User: The target is a bacterial DUF1905 domain-containing protein: MSDHVFHAQVWEHSPDEPGSRHFLTLPADVAEDVAFEAGPRGGFGSVRVEVTVGRSTWRTSLFPDSKAGTFVLPMKKPVRLANDLHAGDTCEVRLTLVGS

The starting nanobody, numbered sequentially along its chain, is: EVQLLESGGGLVQPGGSLRLSCAASGFTDDFALESWVRQAPGKGPEWVSGILVVLGIPYYARSVKGRFTISRDNSKNTLYLQMNSLRAEDTAVYYCARTSADKVVGYGWSGFEYRGQGTLVTVSS

Modelled complex:
């Protein structure tokens, strides 16, 4: 139904290891709205989305983190390079749920 | 060349325990989901449990939650499934499966890009 627009900080998992990975965490209120809009989810509980950050628009999945009560969004290298994004940077995110 | 190699299956009595292992090699995708999928005789594949490789976030099917524990040793690229309180209905061939996170389809259950040859678990009195 609607776009979800929010700001989030890029964070890096295990930066001391080769192949370090980057993510965003959805704010809790956005995560609640996304979960409500998505409805029942089987298996992993992931939600398919289209995401816009700066110059980049791509499709990916949100992965639930039940301990945190939210979702994580992978921030792949081509998107980060295109937008000069690094761990610690805050960016505006627009996402829309898409069909499976 | 990518490979997934399962081990640890066997014959166990109801209420018993087994630990399955899956050695992964040759993968270059940092954003991956690894899962255990089982197929009982005469049935289609059933997703059992999965883990988001990098972050270690576990996911469980309702039928196994509280009895099975998924884990991964990232230094060894090895996925584990600790199965406790086994029941006859857990009898199946257990496959290790992996897919890129970008290719996971909406409702969480997805077609996996890669699957091992499987390891048989038989739960019988």
């Amino acid at each position: 139904m609607s776009d979800h627009v929010f700001h989030a900080q890029v964070w890096e998992h295990s930066p001391d290891e080769p192949g370090s990975r980057h993510f965003l965490t959805l704010p809790a209120d956005v995560a609640e709205d996304v979960a409500f809009e998505a409805g029942p989810r089987g298996g992993f509980g992931s939600v398919r989305v289209e995401v816009t950050v700066g110059r980049s628009t791509w499709r990916t999945s949100l992965f639930p983190d039940s301990k945190a009560g939210t979702f994580v969004l992978p921030m792949k290298k081509p998107v980060r390079l295109a937008n000069d994004l690094h761990a610690g940077d805050t960016c505006e995110v627009r996402l829309t749920l898409v069909g499976s | 060349e990518v490979q997934l190699l399962e081990s640890g299956g066997g014959l166990v009595q109801p209420g018993g325990s087994l630990r399955l292992s899956c050695a992964a090699s040759g993968f270059t995708d940092d954003f991956a989901l690894e899962s255990w999928v089982r197929q009982a005789p005469g049935k289609g594949p059933e997703w059992v449990s999965g883990i988001l490789v990098v972050l270690g976030i576990p996911y469980y099917a309702r039928s196994v939650k509280g009895r099975f524990t998924i884990s991964r040793d990232n230094s060894k690229n090895t996925l584990y499934l600790q199965m406790n309180s086994l029941r006859a209905e857990d009898t199946a061939v257990y496959y290790c499966a992996r897919t890129s996170a970008d290719k996971v389809v909406g409702y969480g259950w997805s077609g996996f890009e890669y699957r091992g040859q499987g390891t048989l678990v038989t739960v019988s009195s």

Reply: All structures and binding effects here are computed, so they are plausible estimates and not measurements.

User: Binder Y59 touches target F44 and P64 and hydrogen-bonds to the P64 backbone, while binder D102 bonds to target R48 and T60. What does Y59F/D102M do?

Reply: It is predicted to be strongly deleterious, and no reliable pose emerges. Both mutations remove polar groups that may anchor the binder, but their effects cannot be separated.

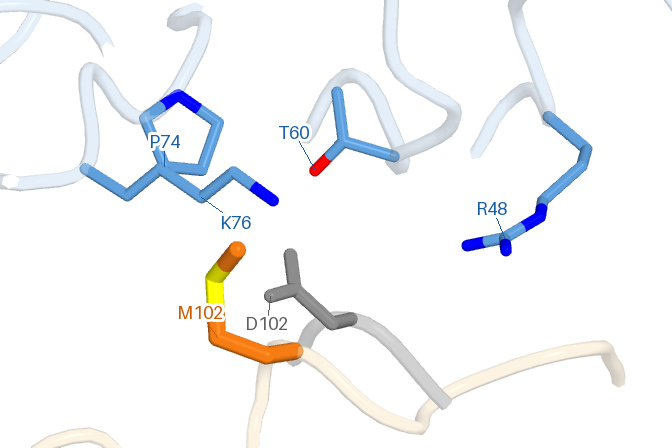
Binder D102M is shown with the old side chain gray, the new one orange, and target R48, T60, P74 and K76 blue. The close-ups each come from a single predicted structure, whose polar contacts are dashed; the text goes by what most predictions agree on, which may be fewer bonds.

User: What about F31Y? Binder F31 lies against target R21, F23, P74 and K76.

Reply: This design ranks better than the start and becomes the template. The ring keeps its contacts, and the added hydroxyl reaches the backbone of target H22 and M75, probably securing it with hydrogen bonds. Binder D29 also gains a salt bridge to target K76.

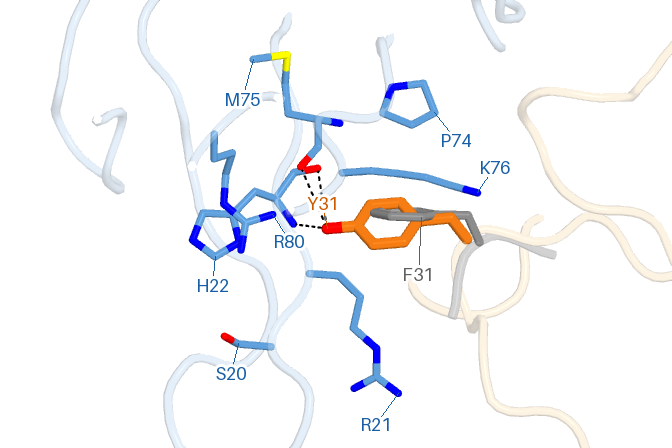
Binder F31Y is shown with target R21, H22, P74, M75 and K76.

User: Y59L/Y107F changes the tyrosine on target F44 and P64, and another that touches target G42. How does it rank?

Reply: Far worse than the template. Binder L59 still meets both residues but lacks the backbone hydrogen bond, and F107 only grazes target S100 in an altered pose. Either lost tyrosine could be responsible.

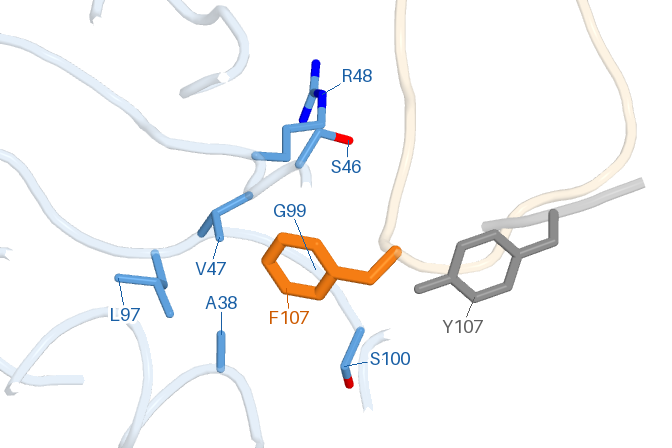
Binder Y107F is shown near target S46, R48 and S100, with the old binder laid onto the new pose.

User: Binder K103 only brushes target R48, and Y107 rests on target G42. How does K103G/Y107S fare?

Reply: It is predicted to be neutral, so the template stays. Binder G103 skims target R48 and S61, and S107 has no stable contact. Neither original side chain seems essential here.

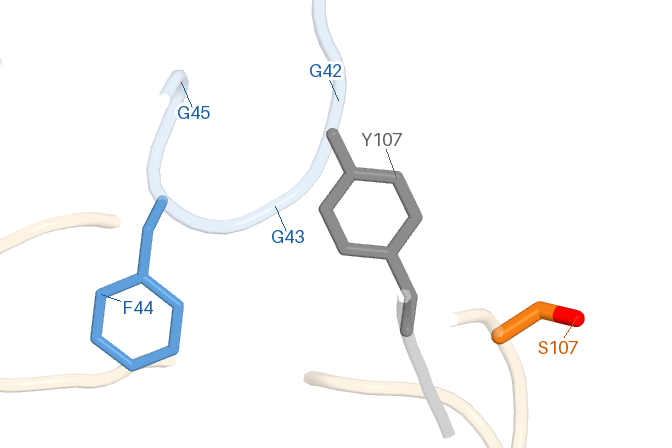
Binder Y107S is shown beside target G42, G43, F44 and G45.

User: Y31Q/Y59M replaces the tyrosines that bond to the target backbone at H22, M75 and P64. What happens?

Reply: The design scores far below the template, with no dependable pose. Flexible side chains may be poor substitutes for rigid rings at these sites, though neither mutation can be blamed individually.

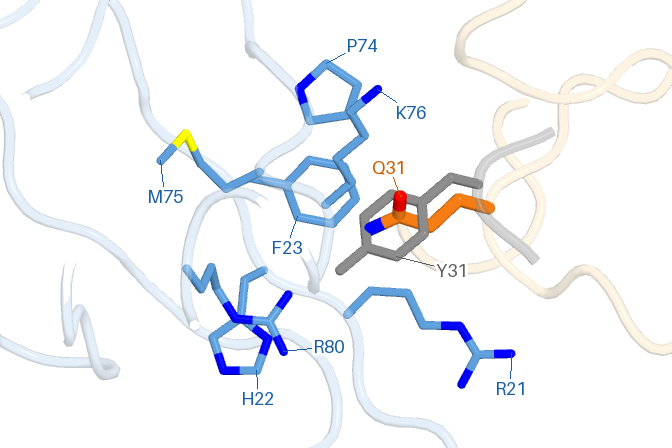
Binder Y31Q is shown with target R21, H22, F23, M75 and K76.

User: Binder L52 contacts target F63. What is the effect of L52V?

Reply: It ranks about level with the template and is not kept. Valine still reaches F63, which suggests that a shorter hydrophobic side chain suffices. Elsewhere, binder A101 gains backbone bonding to target S61, while V104 loses target F63.

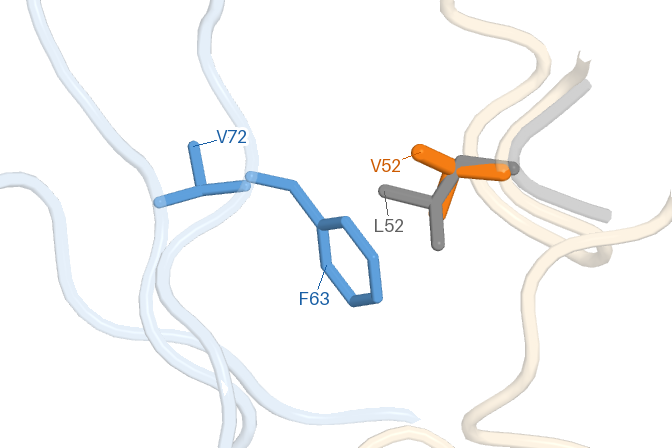
Binder L52V is shown with target F63 and V72.

User: And Y31V? The tyrosine sits among target R21, F23, P74 and K76 and bonds to the nearby backbone.

Reply: The prediction is neutral, and Y31 stays. Valine touches only target F23 and P74, and the salt bridges from binder D29 and D30 disappear, while A101 gains target P74. The contacts do not explain why these losses cost so little.

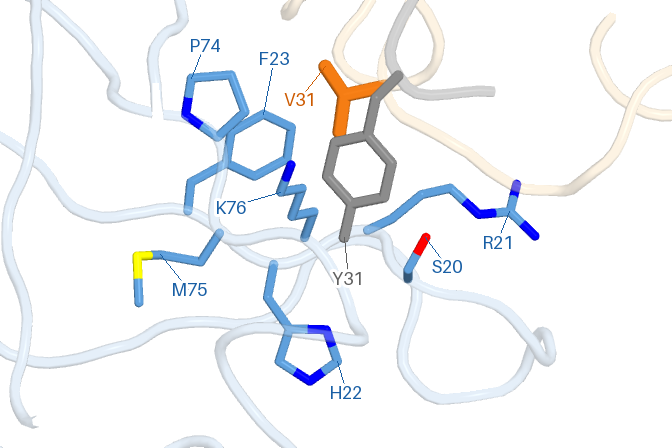
Binder Y31V is shown with target R21, F23, P74 and K76.

User: Binder L33 touches target F44, and L52 touches target F63. How does L33F/L52P compare?

Reply: It ranks worse. Binder F33 meets both target rings and P52 keeps F63, but binder V54 loses its bond to target H13, and L55 leaves target W11. Extra bulk or proline's constrained backbone may displace CDR2.

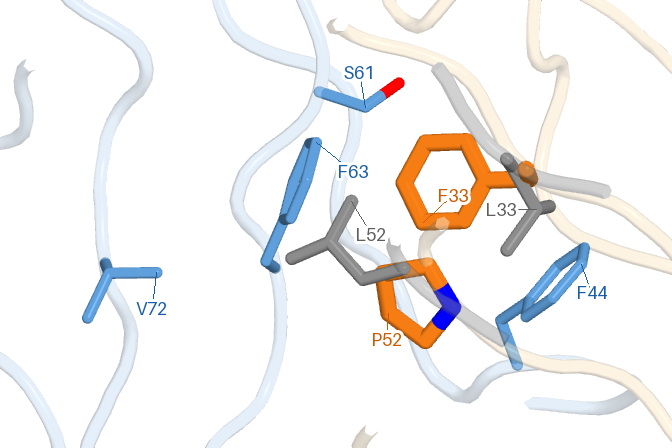
Binder L33F/L52P is shown with target F44, S61, F63 and V72.

User: In CDR3, V104 contacts target F44 and F63, and its backbone bonds to target S61. What does V104P do?

Reply: It is predicted to strengthen binding and joins the template. Proline gives up those contacts to lie against target R48, while binder L33 gains target F63. It may help by stiffening the loop in a suitable shape.

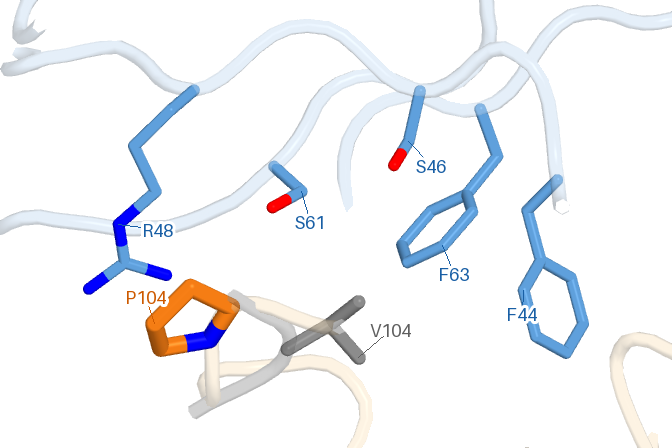
Binder V104P is shown with target F44, R48, S61 and F63.

User: Binder L33 now touches both target F44 and F63. What about L33F alone?

Reply: That scores far below the template. Phenylalanine keeps both contacts, but binder D102 loses its hydrogen bonds to target R48 and T60. The larger ring probably crowds this spot and shifts CDR3.

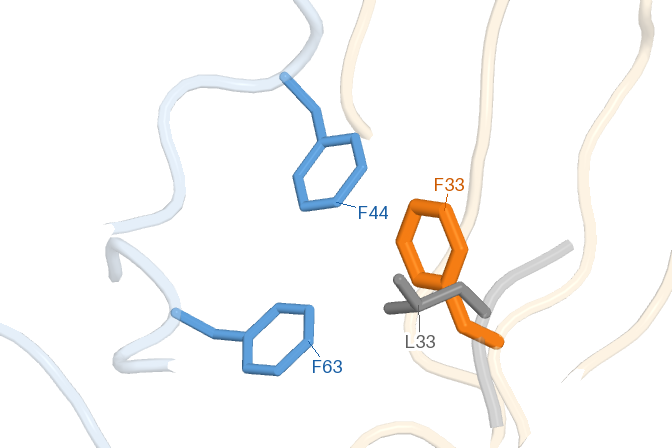
Binder L33F is shown with target F44 and F63.

User: Binder A101 rests against target F63. How does A101V fare?

Reply: It is predicted to be beneficial and is carried forward. Valine keeps F63 and also reaches target P74, apparently filling hydrophobic space that alanine leaves open.

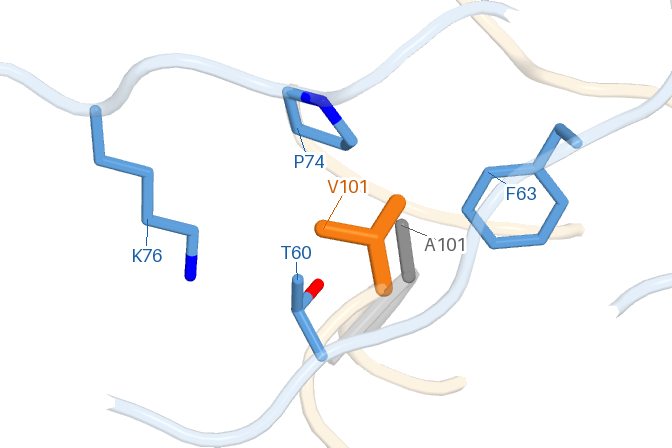
Binder A101V is shown with target T60, F63, P74 and K76.

User: Binder L33 meets target F44 and F63, while V54 touches target H13 and R21, with a backbone bond to H13. What comes of L33A/V54A?

Reply: The design ranks better and becomes the template. Binder A33 keeps both rings, and A54 trades target H13 for F23. Binder L52 also gains target F23, V105 gains target F63, and V101 bonds backbone to backbone with target S61. Smaller side chains may let the loops settle closer, though the credit belongs to the pair.

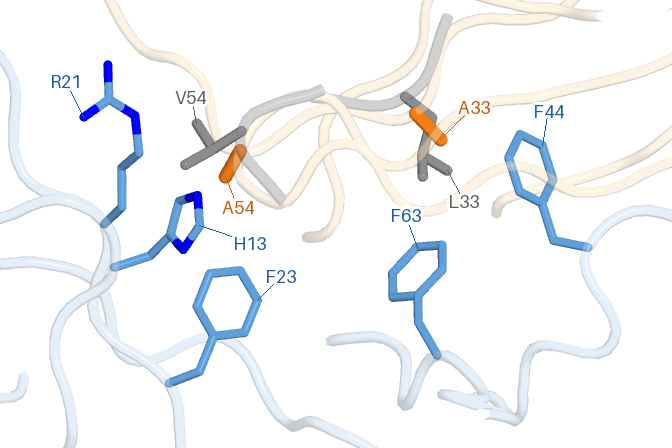
Binder L33A/V54A is shown with target H13, R21, F23, F44 and F63.

User: What about I57L/K103G? Binder I57 lies on target D65, and K103 grazes target R48 and S61.

Reply: It scores about the same, leaving the template unchanged. Leucine keeps D65, and the glycine backbone bonds to R48, while binder P104 loses its contact there. These small exchanges may offset each other.

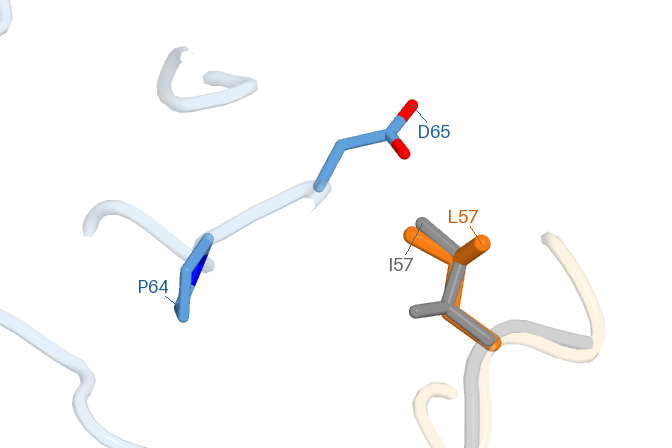
Binder I57L is shown with target P64 and D65.

User: Binder V105 touches target F44 and F63. How does V105L rank?

Reply: About level, so valine stays. Leucine retains only F63, suggesting that this position has some freedom in the shape of its hydrophobic side chain.

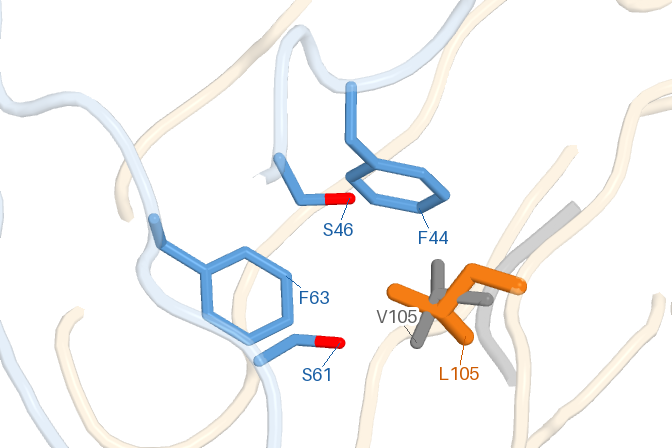
Binder V105L is shown with target F44, S46, S61 and F63.

User: Binder Y31 now bonds to the backbone of target S20, H22 and M75. V101 touches target F63 and P74 and bonds to target T60 and S61. What does Y31W/V101I do?

Reply: It is predicted to weaken binding. Tryptophan lies against target R21, F23, P74 and K76 without tyrosine's hydrogen bonds. Isoleucine adds target K76, but its backbone bonds to target R48 in place of T60 and S61. Binder L52 and A54 also lose target F23, so the combined bulk may unseat the loops.

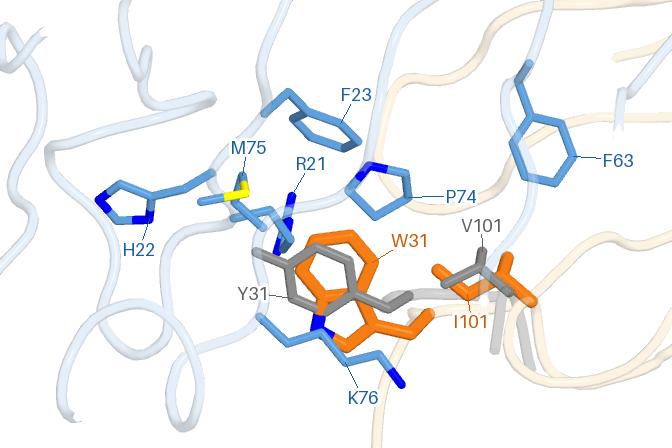
Binder Y31W/V101I is shown with target R21, F23, F63, P74 and K76.

User: Binder I51 hardly reaches target F44, while Y59 rests on it and bonds to target P64. How does I51L/Y59R compare?

Reply: It ranks far worse. Binder L51 remains marginal. The arginine keeps contact with F44 and P64, but bonds to the F44 backbone and target S66 instead, and sits near the positively charged target R41. Repulsion and the lost P64 bond are plausible causes.

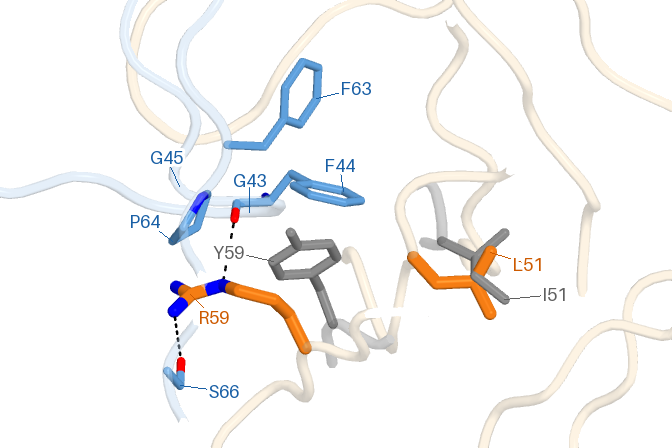
Binder I51L/Y59R is shown with target F44, F63, P64 and S66.

User: Binder D102 bonds to target R48 and T60 and now forms a salt bridge with target K76. What about D102L?

Reply: The mutation is predicted to be deleterious. Leucine still touches K76 but makes none of those polar interactions. A small, negatively charged side chain probably suits this basic patch better.

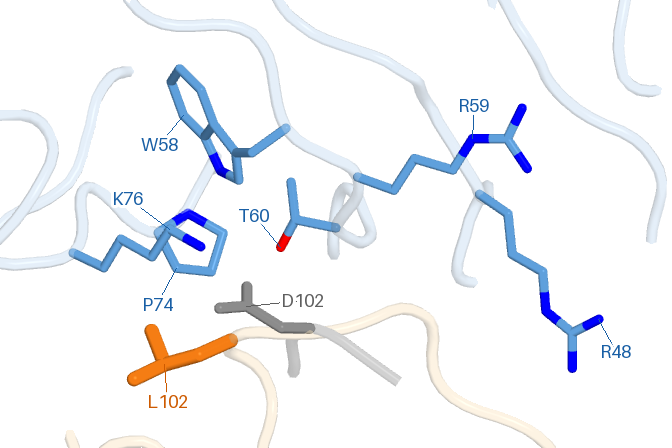
Binder D102L is shown with target R48, R59, T60 and K76.

User: Binder Y31 bonds to the backbone of target S20, H22 and M75, and A54 touches target R21 and F23. How does Y31F/A54V fare?

Reply: It scores far below the template. Phenylalanine keeps most ring contacts but no hydrogen bonds. Valine regains target H13, while binder L52 loses target F23. The missing hydroxyl probably contributes, in line with F31Y, though the larger residue at 54 may too.

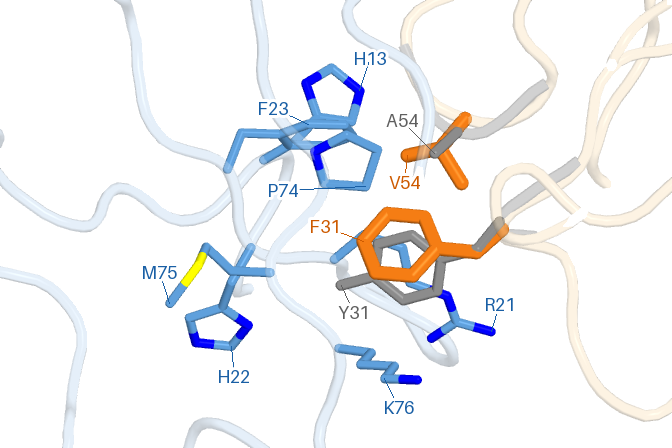
Binder Y31F/A54V is shown with target H13, R21, H22, F23 and M75.

User: Which design is best overall?

Reply: F31Y/L33A/V54A/A101V/V104P, which ranks far better than the start and has a confidently predicted interface: EVQLLESGGGLVQPGGSLRLSCAASGFTDDYAAESWVRQAPGKGPEWVSGILVALGIPYYARSVKGRFTISRDNSKNTLYLQMNSLRAEDTAVYYCARTSVDKPVGYGWSGFEYRGQGTLVTVSS

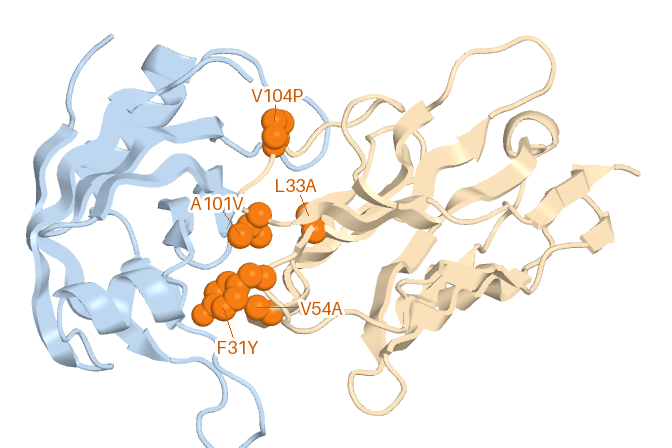
The final complex is shown with the target pale blue, the binder pale orange, and side chains that differ from the start as orange spheres.

User: What does this target want from a binder?

Reply: The predictions favor hydrophobic cover over target F23, F44, F63 and P74, held in place by hydrogen bonds. At binder 31, tyrosine supplies both and outranks phenylalanine, although valine scores about as well in an earlier template. Binder Y59 appears to play a similar role at target F44 and P64: every design replacing it ranks far worse, albeit always with a second mutation. Aspartate is favored at binder 102, beside target R48, T60 and K76.

Between these anchors, the predictions favor compact binder residues: alanines together at 33 and 54, valine at 101 and proline at 104. Binder W47 and L55 add hydrophobic contact but are never varied, while 52, 57 and 105 tolerate similar aliphatic residues, and 103 and 107 tolerate smaller ones.

They disfavor phenylalanine at binder 33, enlarging 31 and 101 together, a hydrophobic residue at 102, and probably a positive charge near target R41.